# A nanobody at the helices and loops of a plant lipase

A tyrosine, the one aromatic residue of the site, sat on a helix of our target, a GDSL esterase/lipase from rosids. Around it lay leucines, lysines and a few loops.

The target: MACETKSWLVMFLVFLVANCMQHCVHGVSQVPCLFIFGDSMSDSGNNNELPTTSKSNFRPYGIDFPLGPTGRYTNGRTEIDIITQFLGFEKFIPPFANTSGSDILKGVNYASGGSGIRNETGWHYGAAIGLGLQLANHRVIVSEIATKLGSPDLARQYLEKCLYYVNIGSNDYMGNYFLPPFYPTSTIIPLRSLHKF

The starting nanobody: QVQLQESGGGLVQPGGSLRLSCAASGSISSDNLIGWYRQTPGNQRELVATILLGTIPLYADSLKGRFTISRENAENTVYLQMNSLKPEDTAIYYCKYTNLSTRGGNYDYWGQGTQVTVSS

Nothing was measured in a lab: every structure and every outcome came from a prediction model. Numbering ran sequentially along each chain, with no antibody scheme. Each design made changes to the nanobody that had fared best so far, the incumbent.

## CDR2 and CDR3 against the helices

We began with L58I/Y59A. Binder L58 had nestled among target L154, Q157 and Y158, while the backbone of Y59 hydrogen-bonded to that glutamine. Against the incumbent, the prediction was far weaker binding. No reliable pose emerged. Alanine can make the same backbone bond, so side-chain fit may have been the trouble.

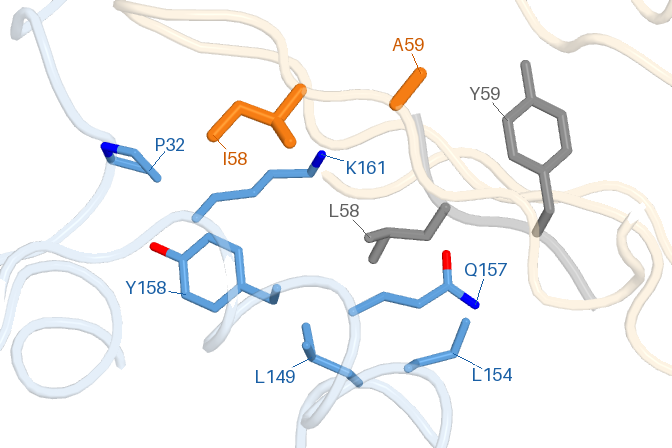
L58I/Y59A on the earlier pose near target L154, Q157 and Y158, with old side chains gray, new ones orange and target residues blue. Here and below, any dashes link polar atoms that lie close in one sampled model; the text follows the consensus of the predictions, so the two can differ.

I56V/L58Y altered that leucine along with I56, which had rested against target P32, Y158 and K161. The complex was predicted to be much looser, and its arrangement was uncertain. Tyrosine may have crowded the helix, though valine could share the blame.

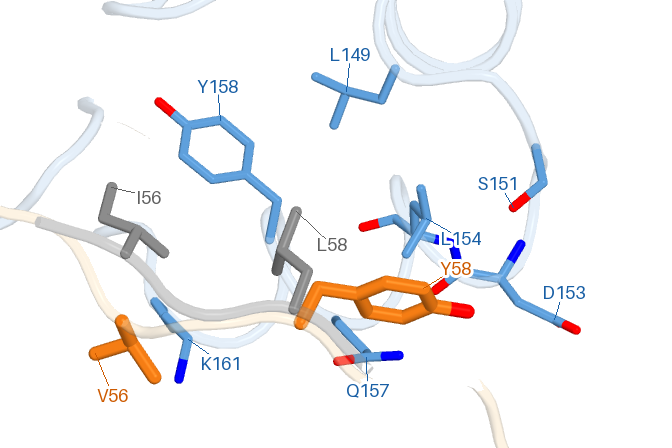
I56V/L58Y on the earlier pose, near target L154, Y158 and K161.

In CDR3 came L100M/N106Y. L100 had grazed target S102, L105 and K148, and N106 had hydrogen-bonded to that lysine's backbone. Predicted binding worsened sharply. The model could not place the binder with confidence, but a bulky ring plausibly disrupted the asparagine's bond.

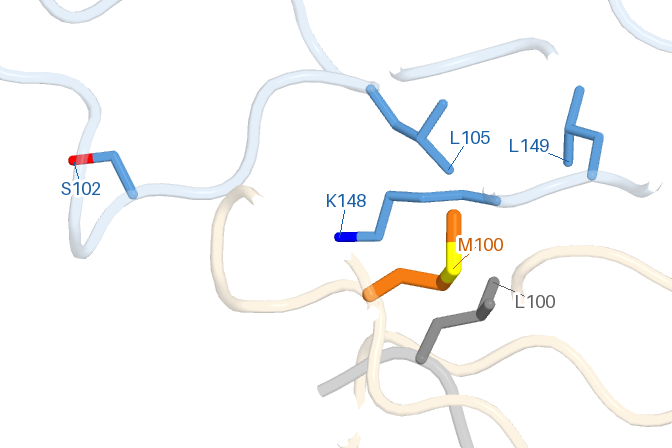
L100M beside target S102, L105, K148 and L149.

D31G/L58Q/Y59F/N106Y revisited three of those positions and added D31, a hydrogen-bond partner of target S102. Modelled binding was far weaker than the incumbent's, with no dependable pose. Polar glutamine may have suited the greasy patch poorly, but this design could not single it out.

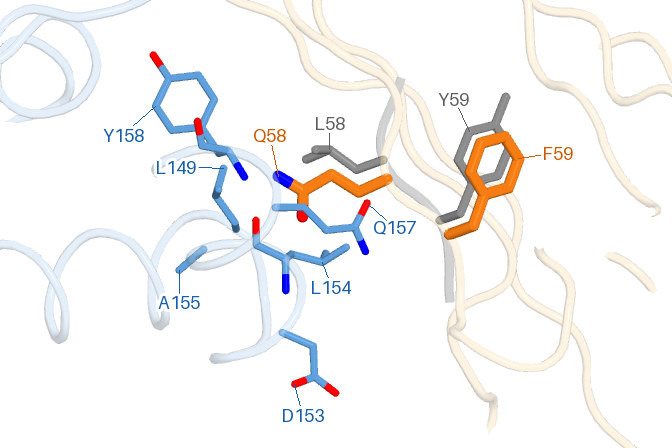
L58Q/Y59F on the earlier pose, near target L154, Q157 and Y158.

L58A/Y59R returned to the pair that met target L154, Q157 and Y158. A much looser complex was expected, again without a clear geometry. Alanine would have left much of leucine's space empty.

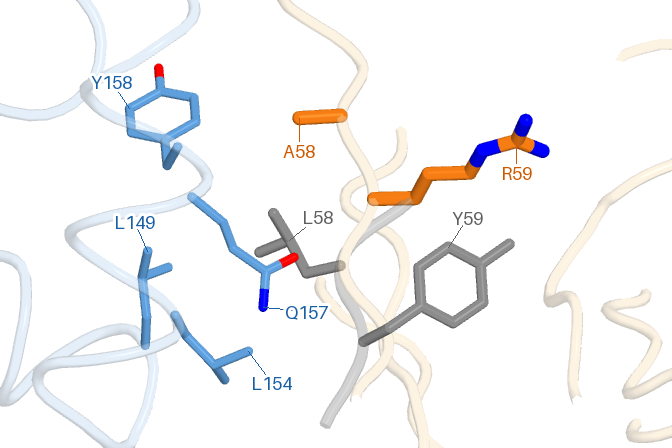
L58A/Y59R on the earlier pose, near target L149, L154, Q157 and Y158.

## The turn of CDR2

Next was L52V/G54R. L52 had lain against target L149 and Y158, while G54 had no steady partner. Predicted binding improved, and this became the incumbent. Valine kept both neighbors, arginine found no lasting contact, and binder T102 gained a backbone hydrogen bond with target K148. Perhaps the loops settled differently; the contacts did not show which change helped.

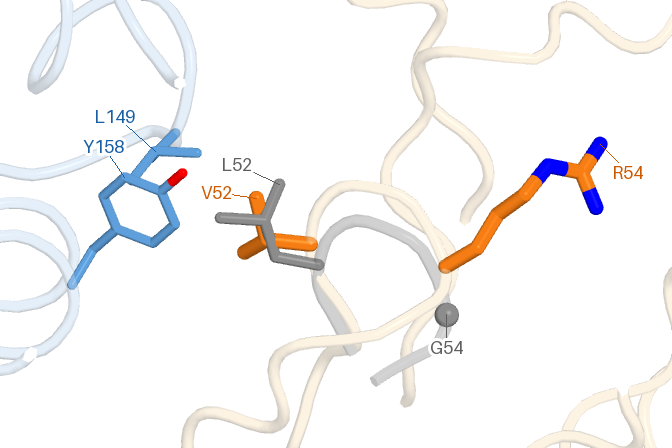
L52V/G54R with target L149 and Y158.

Then came T55I/I56A/P57K/N106D. T55 had been unengaged, I56 had met target P32, Y158 and K161, P57 had brushed K161, and N106 had bonded to the backbone of target K148. Modelled binding was stronger, so all four changes were carried forward.

I55 now covered target V31 and P32, A56 kept P32 and Y158, and K57 skimmed Q157 and K161. Binder D106 formed a salt bridge with target K148. Added hydrophobic burial and charge pairing plausibly outweighed the contacts lost by binder D31, L33 and T102.

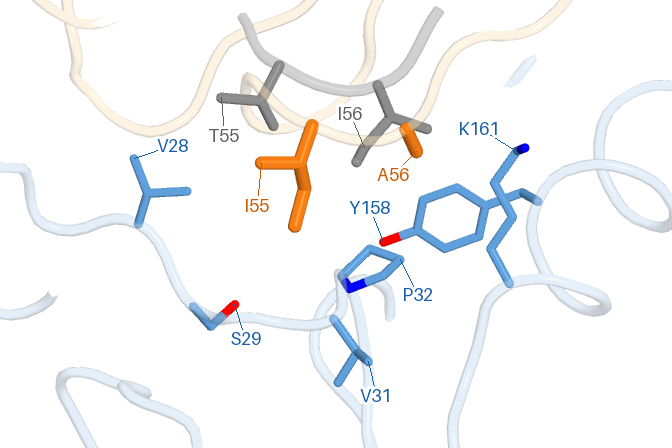
T55I/I56A near target V31, P32, Y158 and K161.

## The target's loops and their neighbors

Y59N/R103K changed the residue whose backbone bonded to target Q157 and an arginine lying along target S100 and G101. The complex was predicted to be far looser. With no trustworthy pose, the cause stayed open, although lysine preserved the charge and losing the tyrosine ring was the larger chemical step.

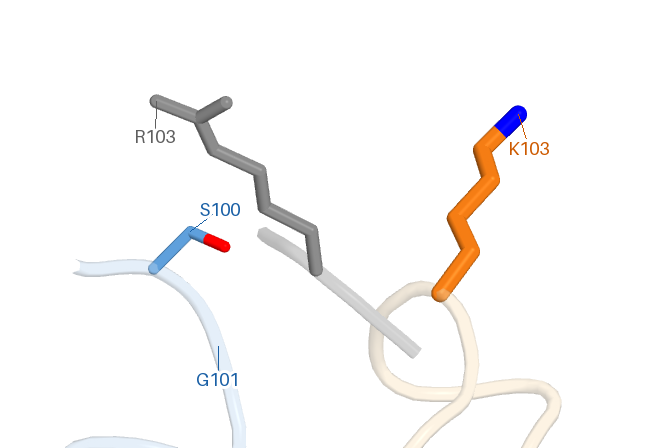
R103K on the earlier pose, beside target S100 and G101.

Consider D31W/L53G. By now D31 formed a salt bridge with target K106, and L53 leaned on target L105 and K106. Predicted binding fell steeply. Tryptophan reached both residues but could not pair charges, and glycine held neither. Binder V52 also lost target L149, and L100 its backbone bond to target S102. The ring apparently could not make up for these losses.

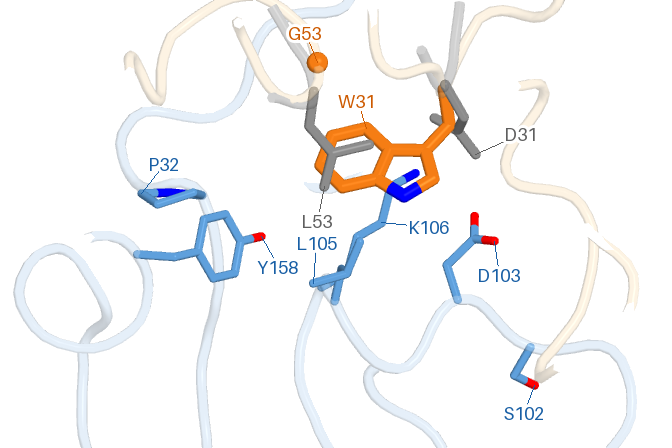
D31W/L53G near target L105 and K106.

V52F/I55S replaced the valine against target L149 and Y158 and the isoleucine over target V31 and P32. Versus the incumbent, it was computed to be far weaker, and no convincing pose appeared. Phenylalanine may have been too large, and serine offered little nonpolar surface.

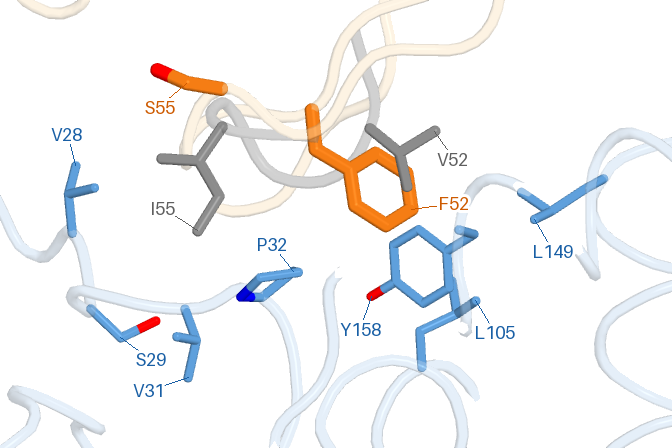
V52F/I55S on the earlier pose, near target V31, P32, L149 and Y158.

R103D/Y107P reversed the charge beside target S100 and G101 and replaced a tyrosine with no steady contact. The predicted complex was about as tight as before, and the incumbent stayed. P107 remained unengaged. D103 of the binder hydrogen-bonded to the backbone of target S102, perhaps offsetting the loss of the salt bridge from binder D106 to target K148.

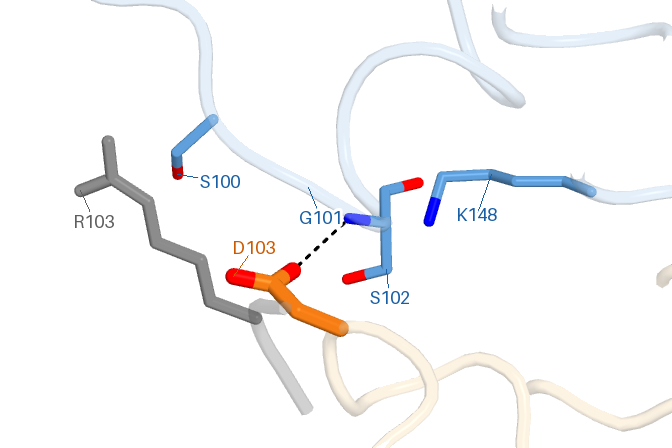
R103D near target S100, G101, S102 and K148.

I55V/L58H altered the residues covering target V31 and P32 and the patch around target L154. Expected binding worsened greatly, leaving the pose unresolved. Valine offered less reach, and a polar ring may have fitted badly in leucine's place.

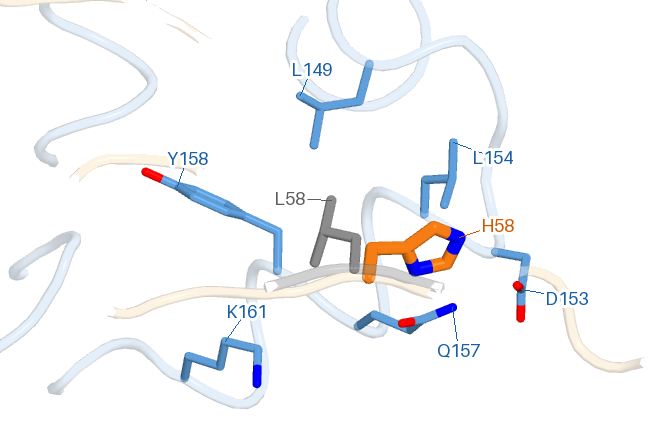
L58H on the earlier pose, near target L149, L154, Q157 and Y158.

## Along CDR3

In L100R/R103V, the old leucine had touched target L105 and bonded through its backbone to target S102; the old arginine had met target S100 and G101. The prediction was far weaker binding, with no settled pose. Since position 103 had tolerated aspartate in another design, suspicion leaned toward a positive charge at 100, near the target's lysines.

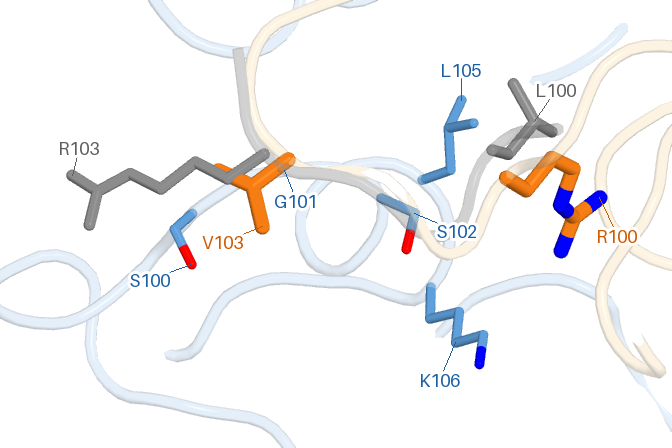
L100R/R103V on the earlier pose, near target S100, G101, S102 and L105.

G105D/D108E changed two residues without steady target contacts. The complex was predicted to be tighter, and this design took over as incumbent. Neither new side chain engaged the target. However, binder L100 traded its backbone bond for packing against target S102, S101 paired backbones with that serine, and T102 made a backbone bond with target S100. Binder V52 lost target L149. The benefit was probably indirect, through the shape of CDR3.

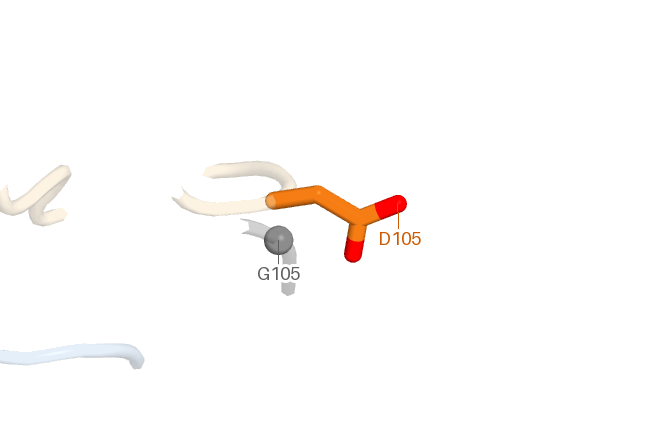
G105D, with no target residue close enough to draw.

## Across the three loops

Now take D31N/L33I/I55G/S101L. D31 had paired with target K106, L33 had grazed L149, I55 had covered V31 and P32, and S101 had shared a backbone bond with target S102. Modelled binding dropped sharply, and no pose could be trusted. Removing both a charge and a hydrophobic side chain offered a likely explanation.

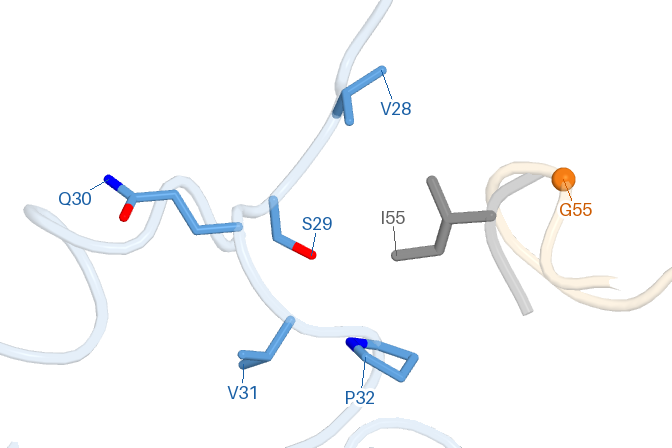
I55G near target V31 and P32.

D31S/L53I/L58A/S101N touched the same salt bridge and backbone bond, plus L53, against target L105 and K106, and L58, among target L149, L154, Q157 and Y158. Predicted binding was far weaker than the incumbent's.

The binder shifted: S31 and N101 bonded to target D103, I53 moved to target Y158, and A58 retained only target L154. Binder V52 and I55 gained contacts, but L47, A56 and Y59 lost theirs with target L154, P32 and Q157, respectively. Shrinking position 58 may have helped unseat the helix contacts.

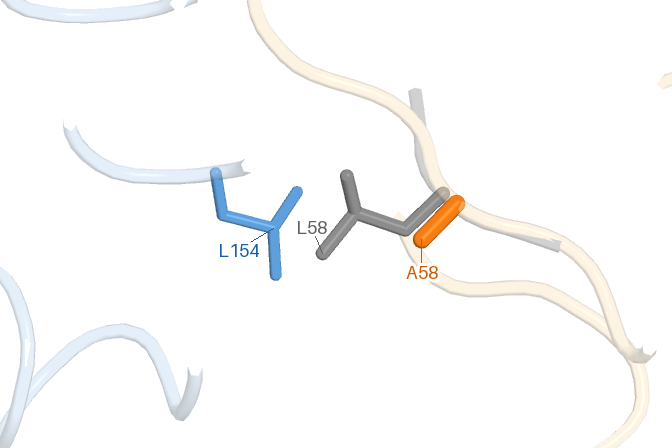
L58A beside target L154, with the old binder laid onto the new pose.

In R54G/I55T/K57T/R103P, R54 had brushed target V28, I55 had covered V31 and P32, K57 had skimmed Q157 and K161, and R103 no longer had a steady partner. The complex was predicted to be looser. T55 and T57 only grazed target P32 and K161, respectively, while G54 and P103 held nothing. Binder D31 and V52 regained target S102 and L149, but L100 and S101 lost their hold on the S102 region. Thinner hydrophobic cover and a proline-altered CDR3 could both have contributed.

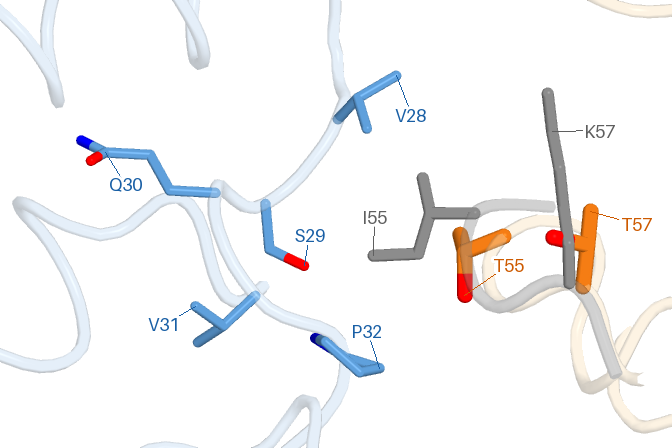
I55T/K57T near target V28, V31 and P32.

## The whole interface

The best design carried L52V/T55I/G54R/I56A/P57K/G105D/N106D/D108E: QVQLQESGGGLVQPGGSLRLSCAASGSISSDNLIGWYRQTPGNQRELVATIVLRIAKLYADSLKGRFTISRENAENTVYLQMNSLKPEDTAIYYCKYTNLSTRGDDYEYWGQGTQVTVSS

It was predicted to bind far better than the start, with moderate confidence in its interface.

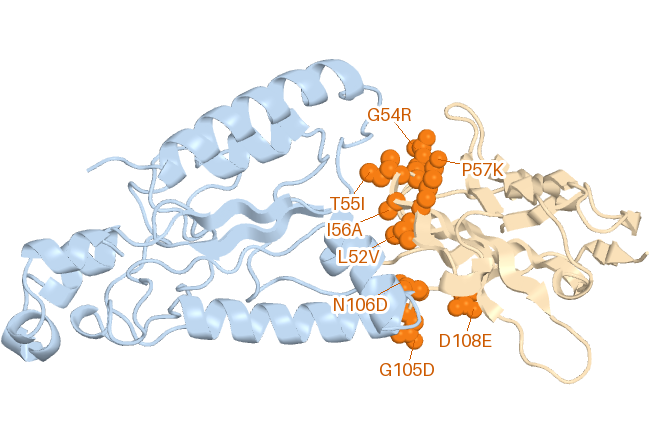
The final complex, with the target pale blue, the binder pale orange and the changed side chains as orange spheres.

What did this target want? The predictions favored a hydrophobic CDR2: leucine at 58 among target L149, L154, Q157 and Y158, isoleucine at 55 over target V31 and P32, and leucine at 53 against target L105 and K106. Compact V52 and A56 sufficed beside target Y158. Framework L47 added cover for target L154, and Y59 offered its backbone to target Q157.

They also favored aspartates at 31 and 106, facing target K106 and K148, and a CDR3 that laid L100, S101 and T102 along the target's S100 to L105 stretch.

Changes always came in groups, so the cautions remained inferences. The predictions argued against replacing L58 or Y59, shrinking I55 or making it polar, removing the charge at 31, and putting a large ring at 52 or 106 or an arginine at 100.